Designing a nanobody against a RelE/ParE family toxin

The target is a Corynebacterium toxin of the RelE/ParE family, part of a type II toxin-antitoxin system. The site combines strands, lysine-bearing helices and loops, which the starting nanobody meets mainly through its CDR2 and CDR3 loops.

Target sequence: MAGGFMYRNQIRWYAPGGESDPVSKREFKALSKEGQGALGAKLKRLAKAEIGVQDLRHIRGELYEVRVQVGGNHYRAMLIQDSPVHYIIL

Starting nanobody: QVQLVESGGGLVQAGGSLRLSCAASRRTDSFGAMAWFRQAPGKEREFVAKIYTDDDSTTYGDSVKGRFTISRDKGKNTVYLQMDSLKPEDTAVYYCAAADQPFILLDESGYDYWGQGTQVTVSS

Backbone model:
Amino acid sequence: MAGGFMYRNQIRWYAPGGESDPVSKREFKALSKEGQGALGAKLKRLAKAEIGVQDLRHIRGELYEVRVQVGGNHYRAMLIQDSPVHYIIL
Amino acid sequence: QVQLVESGGGLVQAGGSLRLSCAASRRTDSFGAMAWFRQAPGKEREFVAKIYTDDDSTTYGDSVKGRFTISRDKGKNTVYLQMDSLKPEDTAVYYCAAADQPFILLDESGYDYWGQGTQVTVSS
């Protein structure tokens, strides 16, 4: 049971005031169903540690970009790696 | 519109077992994940367990590991929480939750849909 857990990383919305409905969450939910699905699937793989920062575009320092393309549309999320197992979606 | 309805709560003595059910208004594999949370009086809502519907992998809160089991009937509308070796500290309202795209693991902001809750009371 304990050794069979599949999650290794935490992902959180950027919520500097502790708000329950952060802007980053609202922006994600405002994407098309296609965008939420594609970007969400990649974020899920990151959360499960099936991919890591080496599979993301490094911008600088702790800043990374998760990017997906579906058809002619591009969807992006910016992440800060707060620790080896912690990511914050901006 | 998505609806989640919990059932199976009640009063049980410490050391006992209880099985919670959550009936969803659509098939559980139409969500990316389903989860249980709980809230004891005067406390914040606490993650209990999660199941990913694509591979049925599970994650548990530290306080329930080894005692609770989340499961679902594949192709059906129901997710379960089997609770064994119950303690008075498990007394809480238990909530079912579901997410279309689940990538935030342990806090309630990662879930899109919520049930009304079912009370579990564990007496010593």
């Amino acid at each position: 049971m304990a050794g069979g857990f599949m999650y290794r990383n935490q992902i959180r919305w950027y919520a500097p005031g502790g708000e329950s409905d952060p802007v980053s969450k609202r922006e994600f939910k405002a994407l098309s169903k296609e965008g939420q699905g594609a970007l969400g699937a990649k974020l899920k793989r990151l959360a499960k540690a099936e991919i890591g920062v080496q599979d993301l575009r490094h911008i600088r320092g702790e800043l990374y970009e998760v990017r997906v393309q579906v058809g002619g549309n591009h969807y992006r999320a910016m992440l800060i790696q707060d620790s080896p197992v912690h990511y914050i979606i901006l | 519109q998505v609806q989640l309805v919990e059932s199976g709560g009640g009063l049980v003595q410490a050391g006992g077992s209880l099985r919670l059910s959550c009936a969803a208004s659509r098939r559980t594999d139409s969500f990316g994940a389903m989860a249980w949370f709980r809230q004891a009086p005067g406390k914040e809502r606490e993650f209990v367990a999660k199941i990913y519907t694509d591979d049925d992998s599970t994650t548990y809160g530290d306080s329930v590991k080894g005692r609770f089991t989340i499961s679902r009937d594949k192709g059906k509308n129901t997710v379960y929480l089997q609770m064994d070796s119950l303690k008075p500290e498990d007394t809480a309202v238990y909530y079912c939750a579901a997410a279309d795209q689940p990538f935030i693991l342990l806090d309630e902001s990662g879930y899109d849909y919520w049930g009304q809750g079912t009370q579990v009371t564990v007496s010593s």

All structures, and all verdicts on whether binding rises, falls or holds, come from computation rather than experiment. Numbering is sequential along each chain, not by an antibody scheme. Residues belong to the nanobody unless identified as the target's. Each design is built on and compared with the current lead, initially the starting nanobody.

What does F103→E/I104→L do in CDR3?

Result: Predicted binding is far weaker, and no reliable pose emerges. F103 originally sits in a largely hydrophobic pocket that includes target I11, W13, F28, L43 and I89, with I104 alongside. Burying a charge there is probably costly, though the leucine may contribute.

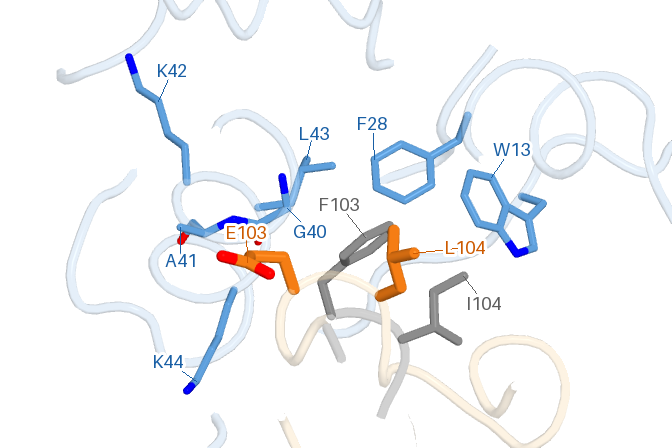
F103→E/I104→L overlaid on the earlier pose near target W13, F28 and L43, with old side chains gray, new ones orange and target residues blue. In every panel, a dashed line is a polar contact in that particular model; a bond that most other predictions lack is treated as absent in the text.

How does S57→N/I104→A/L106→R fare?

Result: It ranks better and becomes the current lead. The pose shifts, and A104 forms a backbone hydrogen bond with target I11, perhaps because a smaller side chain lets the chains approach. N57 contacts target F5 instead of M6, and R106 has no steady partner. In CDR2, D54 hydrogen-bonds to target Y7 and takes over D55's salt bridge to target K48.

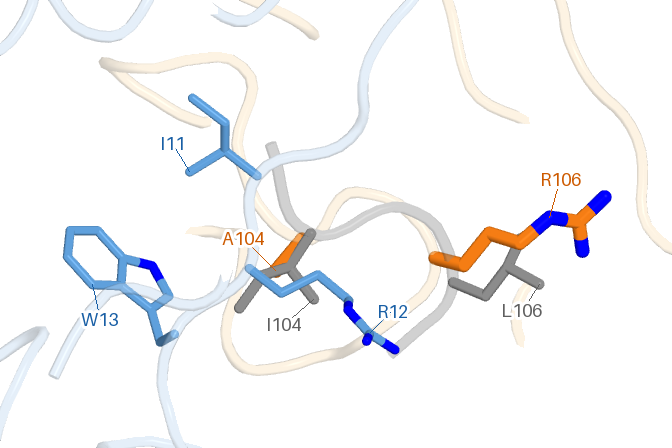
I104→A/L106→R beside target I11, R12 and W13, with the old binder overlaid on the new pose.

What follows from Y52→F/D100→G?

Result: Predicted affinity decreases sharply, with no dependable pose. Y52, which lies against target F5 and Y7, loses its hydroxyl. Glycine removes D100's salt bridge to target K29 and may loosen CDR3.

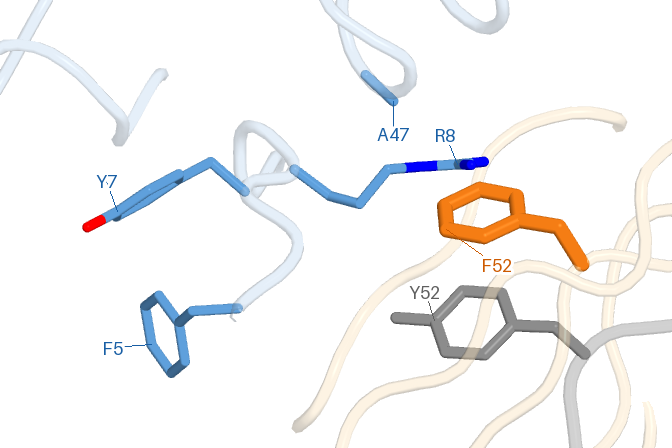
Y52→F near target F5 and Y7.

How does F103→Y/A104→V compare?

Result: It ranks far worse and cannot be placed with confidence. Tyrosine adds a polar hydroxyl to the pocket ring, while branched valine may crowd the backbone pairing with target I11.

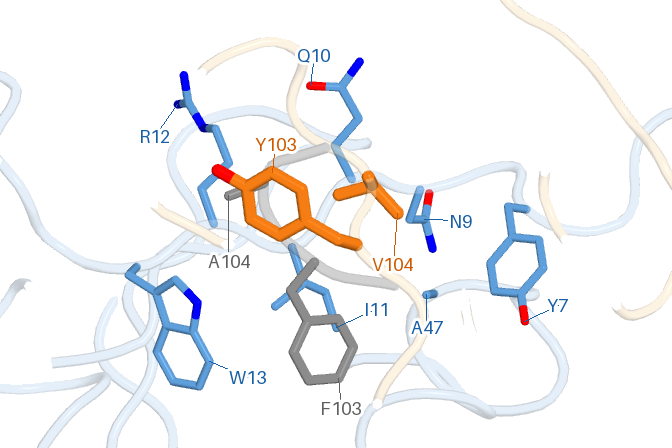
F103→Y/A104→V overlaid on the earlier pose near target I11, R12 and W13.

What happens with D54→K/N57→K in CDR2?

Result: Predicted binding is much weaker, and the pose is uncertain. D54 pairs with target K48, so reversing its charge probably turns attraction into repulsion. K57 adds further positive charge where asparagine touches target F5.

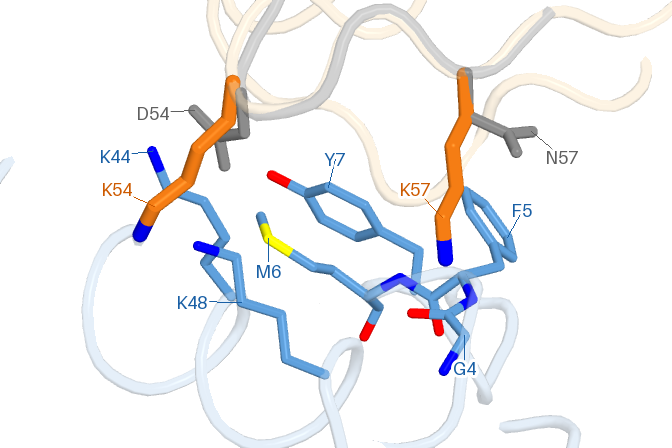
D54→K/N57→K overlaid on the earlier pose near target F5, Y7 and K48.

What is the effect of S109→G/Y111→G?

Result: The design underperforms badly in silico, without a settled pose. Both original residues hydrogen-bond to target K25 through their backbones, and S109 rests against target S20 and P22. Glycines may leave this stretch too flexible.

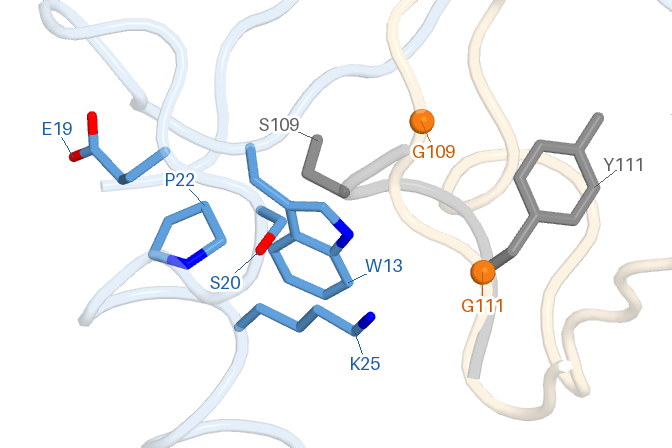
S109→G/Y111→G overlaid on the earlier pose near target S20, P22 and K25.

Where does D55→N/F103→W/S109→D rank?

Result: It ranks worse. W103 fills the pocket and hydrogen-bonds to the backbone of target G40, and D109 keeps serine's contacts. N55 bonds to the backbone of target F5 instead of M6, while N57 loses target F5 and R106 nears the like-charged target R12. These changes may outweigh the larger ring's added contacts.

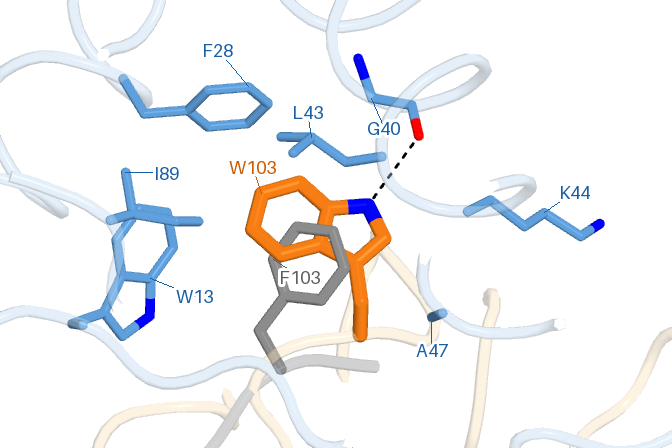
F103→W among target W13, F28, G40 and L43.

How does G110→T/Y111→S perform?

Result: Predicted affinity decreases greatly, and no convincing pose is found. G110 only grazes target W13 and K25, but may allow a turn that threonine resists. Losing the Y111 ring could also unsettle the loop.

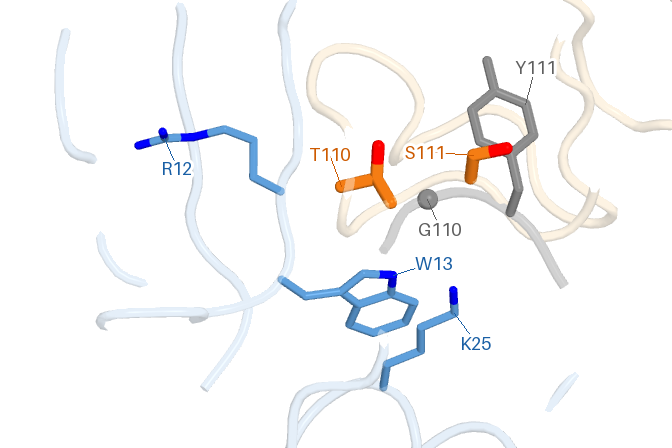
G110→T/Y111→S near target W13 and K25.

What about Y52→I/F103→Y/S109→N?

Result: This design ranks far worse and lacks a trustworthy pose. The mutations affect contacts with target Y7, the pocket and the target's S20 loop at once. Tyrosine at 103 is again a suspect, but is not isolated.

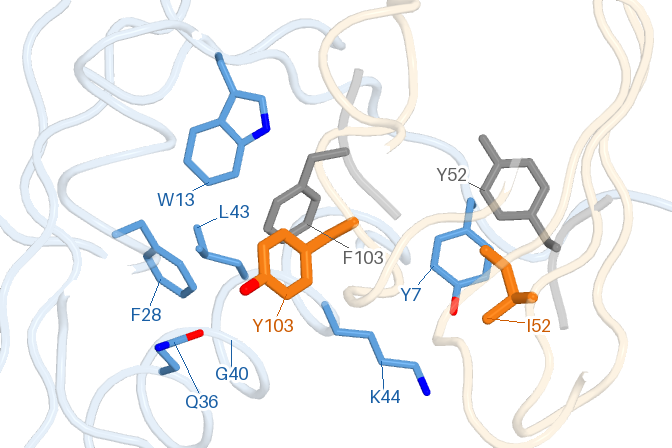
Y52→I/F103→Y near target Y7, W13 and L43.

What does S109→R/Y111→I change?

Result: Predicted binding is far weaker. Both backbone bonds to target K25 survive, and R109 reaches target A15 and G18. However, the pose shifts, and D55, N57 and A104 lose packing against target M6, F5 and R12, respectively. Local gains seem to cost fit elsewhere.

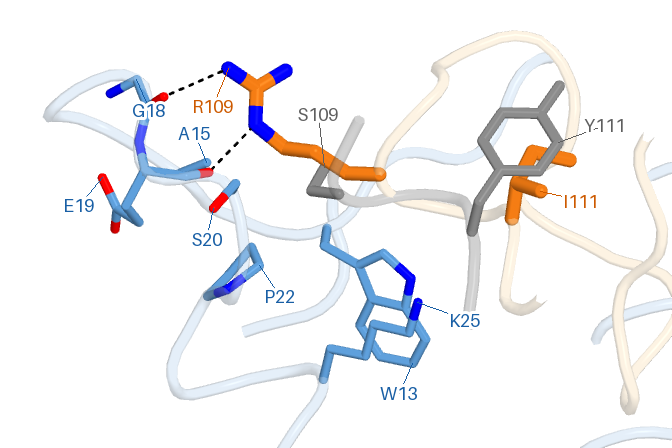
S109→R/Y111→I near target A15, G18 and K25.

How does D100→N/D112→T compare?

Result: It ranks much worse, with no credible pose. D100 pairs with target K29, and D112 with target K25 and K29. Neutral replacements cannot form these salt bridges, a likely reason for the drop.

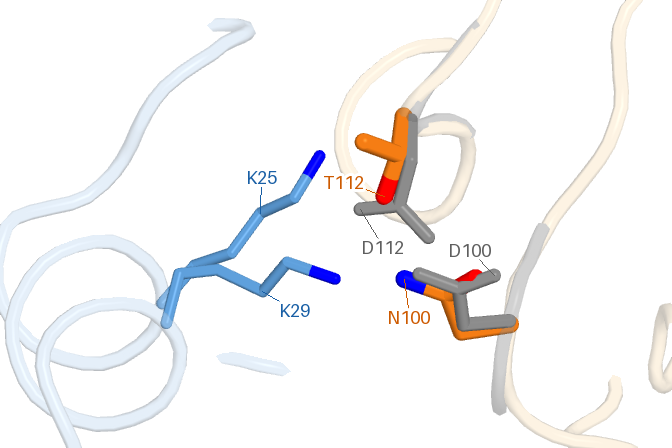
D100→N/D112→T overlaid on the earlier pose near target K25 and K29.

What comes of D107→E/E108→R?

Result: The design outperforms the current lead in silico and replaces it. D107 has no steady partner, whereas the longer E107 forms a salt bridge with target R12, plausibly explaining the gain. Position 108 only brushes target S20 before and after.

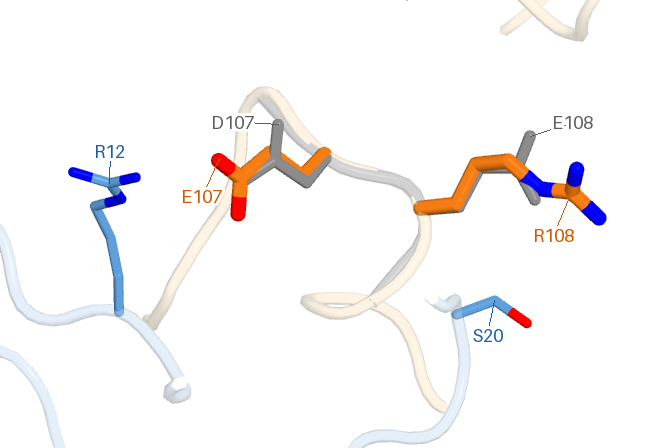
D107→E/E108→R near target R12 and S20.

How does F103→L/D112→E fare?

Result: Predicted affinity decreases steeply, and the pose is unresolved. Leucine stays hydrophobic but may underfill the pocket. Glutamate keeps the charge, yet its extra length may misalign the bridges to target K25 and K29.

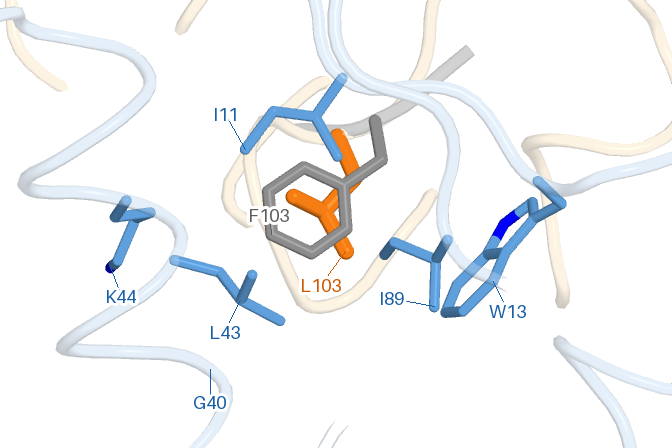
F103→L overlaid on the earlier pose among target I11, W13, L43 and I89.

What happens with S109→R/Y111→L?

Result: It ranks far worse. The backbone bonds to target K25 persist, but R109 trades target P22 for A15 and approaches target R12, where repulsion is possible. D54 also stops packing against target Y7.

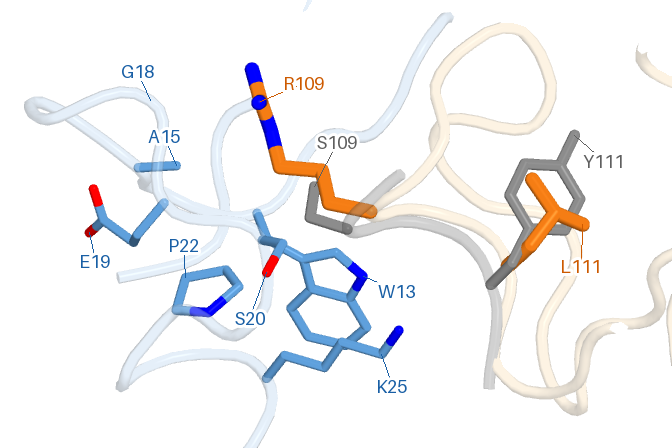
S109→R/Y111→L near target A15, S20, P22 and K25.

What is the effect of Y52→I/Q101→L?

Result: Predicted binding is stronger, making this the current lead. L101 keeps glutamine's contacts with target F28 and G40 and adds target K44; a nonpolar side chain plausibly suits this pocket rim. I52 retains target Y7 but releases F5. D54 gains a salt bridge to target K44, and D55 a backbone bond to target G4. Neither mutation can be credited alone.

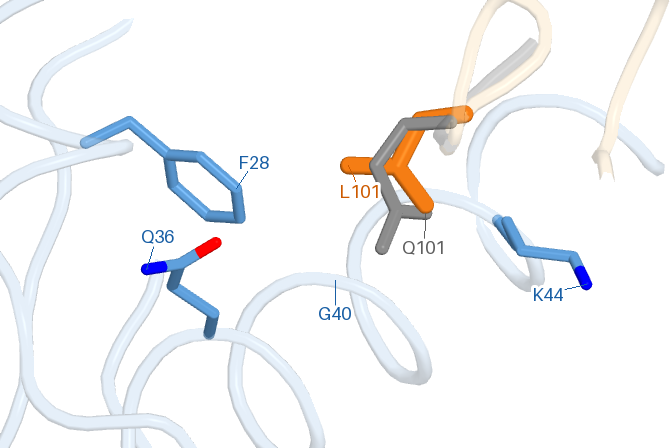
Q101→L beside target F28, G40 and K44.

How does P102→L/F103→V perform?

Result: It underperforms heavily in silico. V103 no longer reaches target L43 or K44, L102 loses proline's contact with target Y7, and D55 lets go of target G4. A poorly filled pocket and a less rigid loop could both matter.

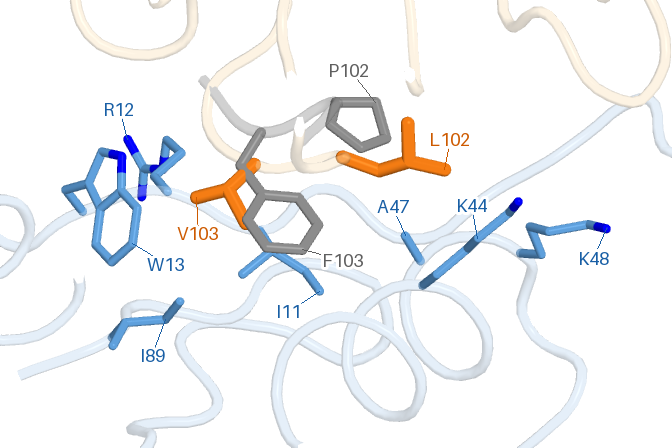
P102→L/F103→V near target I11, W13, K44 and I89.

Where does D54→E/N57→D/P102→H rank?

Result: It ranks far worse, although E54 keeps the bridges to target K44 and K48 and H102 hydrogen-bonds to target Y7. H102 loses proline's contact with target K44. Hydrogen bonds from positions 55 and 57 to the backbone of target G4 and M6 disappear, suggesting that preserved salt bridges are not enough.

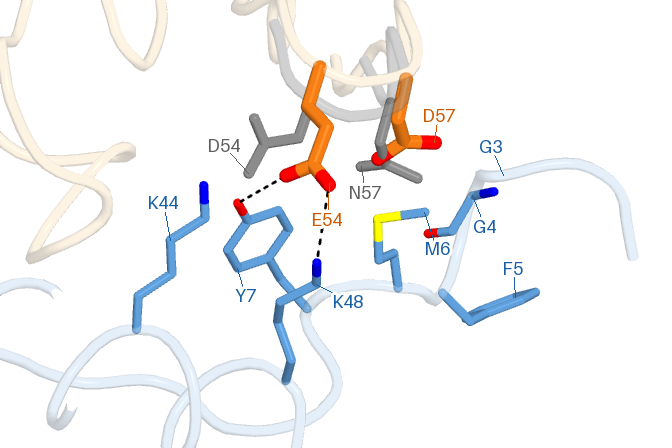
D54→E/N57→D near target G4, Y7, K44 and K48.

What follows from I52→Y/T58→D/F103→Y?

Result: Predicted affinity decreases sharply, leaving no reliable pose. The original tyrosine returns beside target Y7, and T58 has only marginal contact with target A2 to lose. Every design with Y103 fares this way, which suggests the pocket disfavors its hydroxyl.

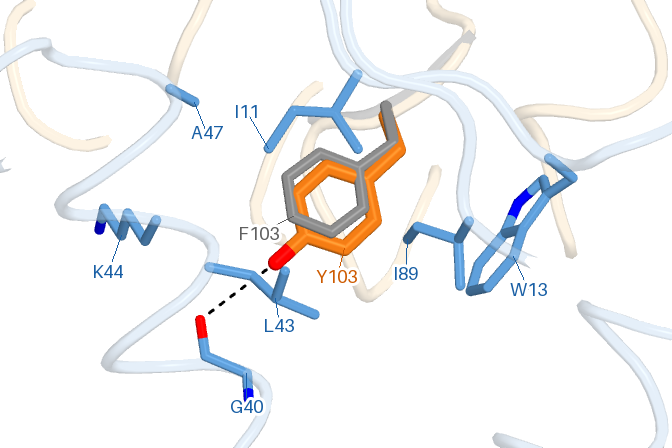
F103→Y among target I11, W13, L43 and I89.

What does R108→K/Y111→Q do?

Result: Predicted binding is much weaker. K108 has less contact with target S20, Q111 keeps the backbone bond to target K25, and D55 loses target G4. These modest changes do not readily explain so large a drop.

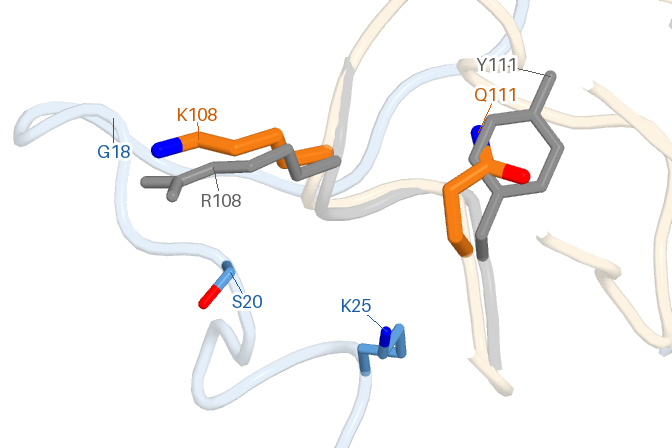
R108→K/Y111→Q near target S20 and K25.

The best design overall carries Y52→I/S57→N/Q101→L/I104→A/L106→R/D107→E/E108→R. It ranks far better than the starting nanobody, and its interface is predicted with confidence.

Final nanobody: QVQLVESGGGLVQAGGSLRLSCAASRRTDSFGAMAWFRQAPGKEREFVAKIITDDDNTTYGDSVKGRFTISRDKGKNTVYLQMDSLKPEDTAVYYCAAADLPFALRERSGYDYWGQGTQVTVSS

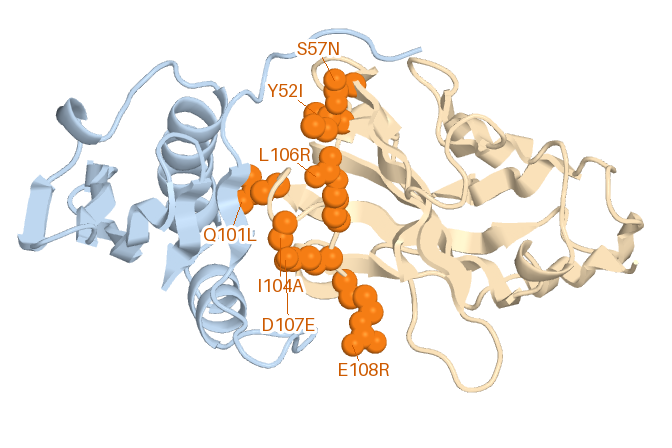
The final complex, with the target pale blue, the nanobody pale orange and side chains that differ from the start as orange spheres.

What does this target want from a binder? Since mutations always come in groups, individual preferences are inferences. The predictions favor phenylalanine at 103 in the pocket formed by target I11, W13, L43 and I89. It is flanked by nonpolar L101, rigid P102 and small A104, whose backbone pairs with target I11. Around this core, they favor acidic side chains facing the target's basic ones: D54 for K44 and K48, D100 and D112 for K29 and K25, and E107 for R12.

The predictions also favor I52 against target Y7, D55 and N57 bonding to the target's N-terminal backbone, and an intact S109, G110 and Y111 beside target K25. Every design replacing Y111 ranks far worse, even when its backbone bond survives, so the ring may support the loop's shape. They argue against replacing F103 with charged, polar, smaller or larger residues, neutralizing or reversing the charges that face the target's lysines, and adding local contacts at the expense of CDR2's fit.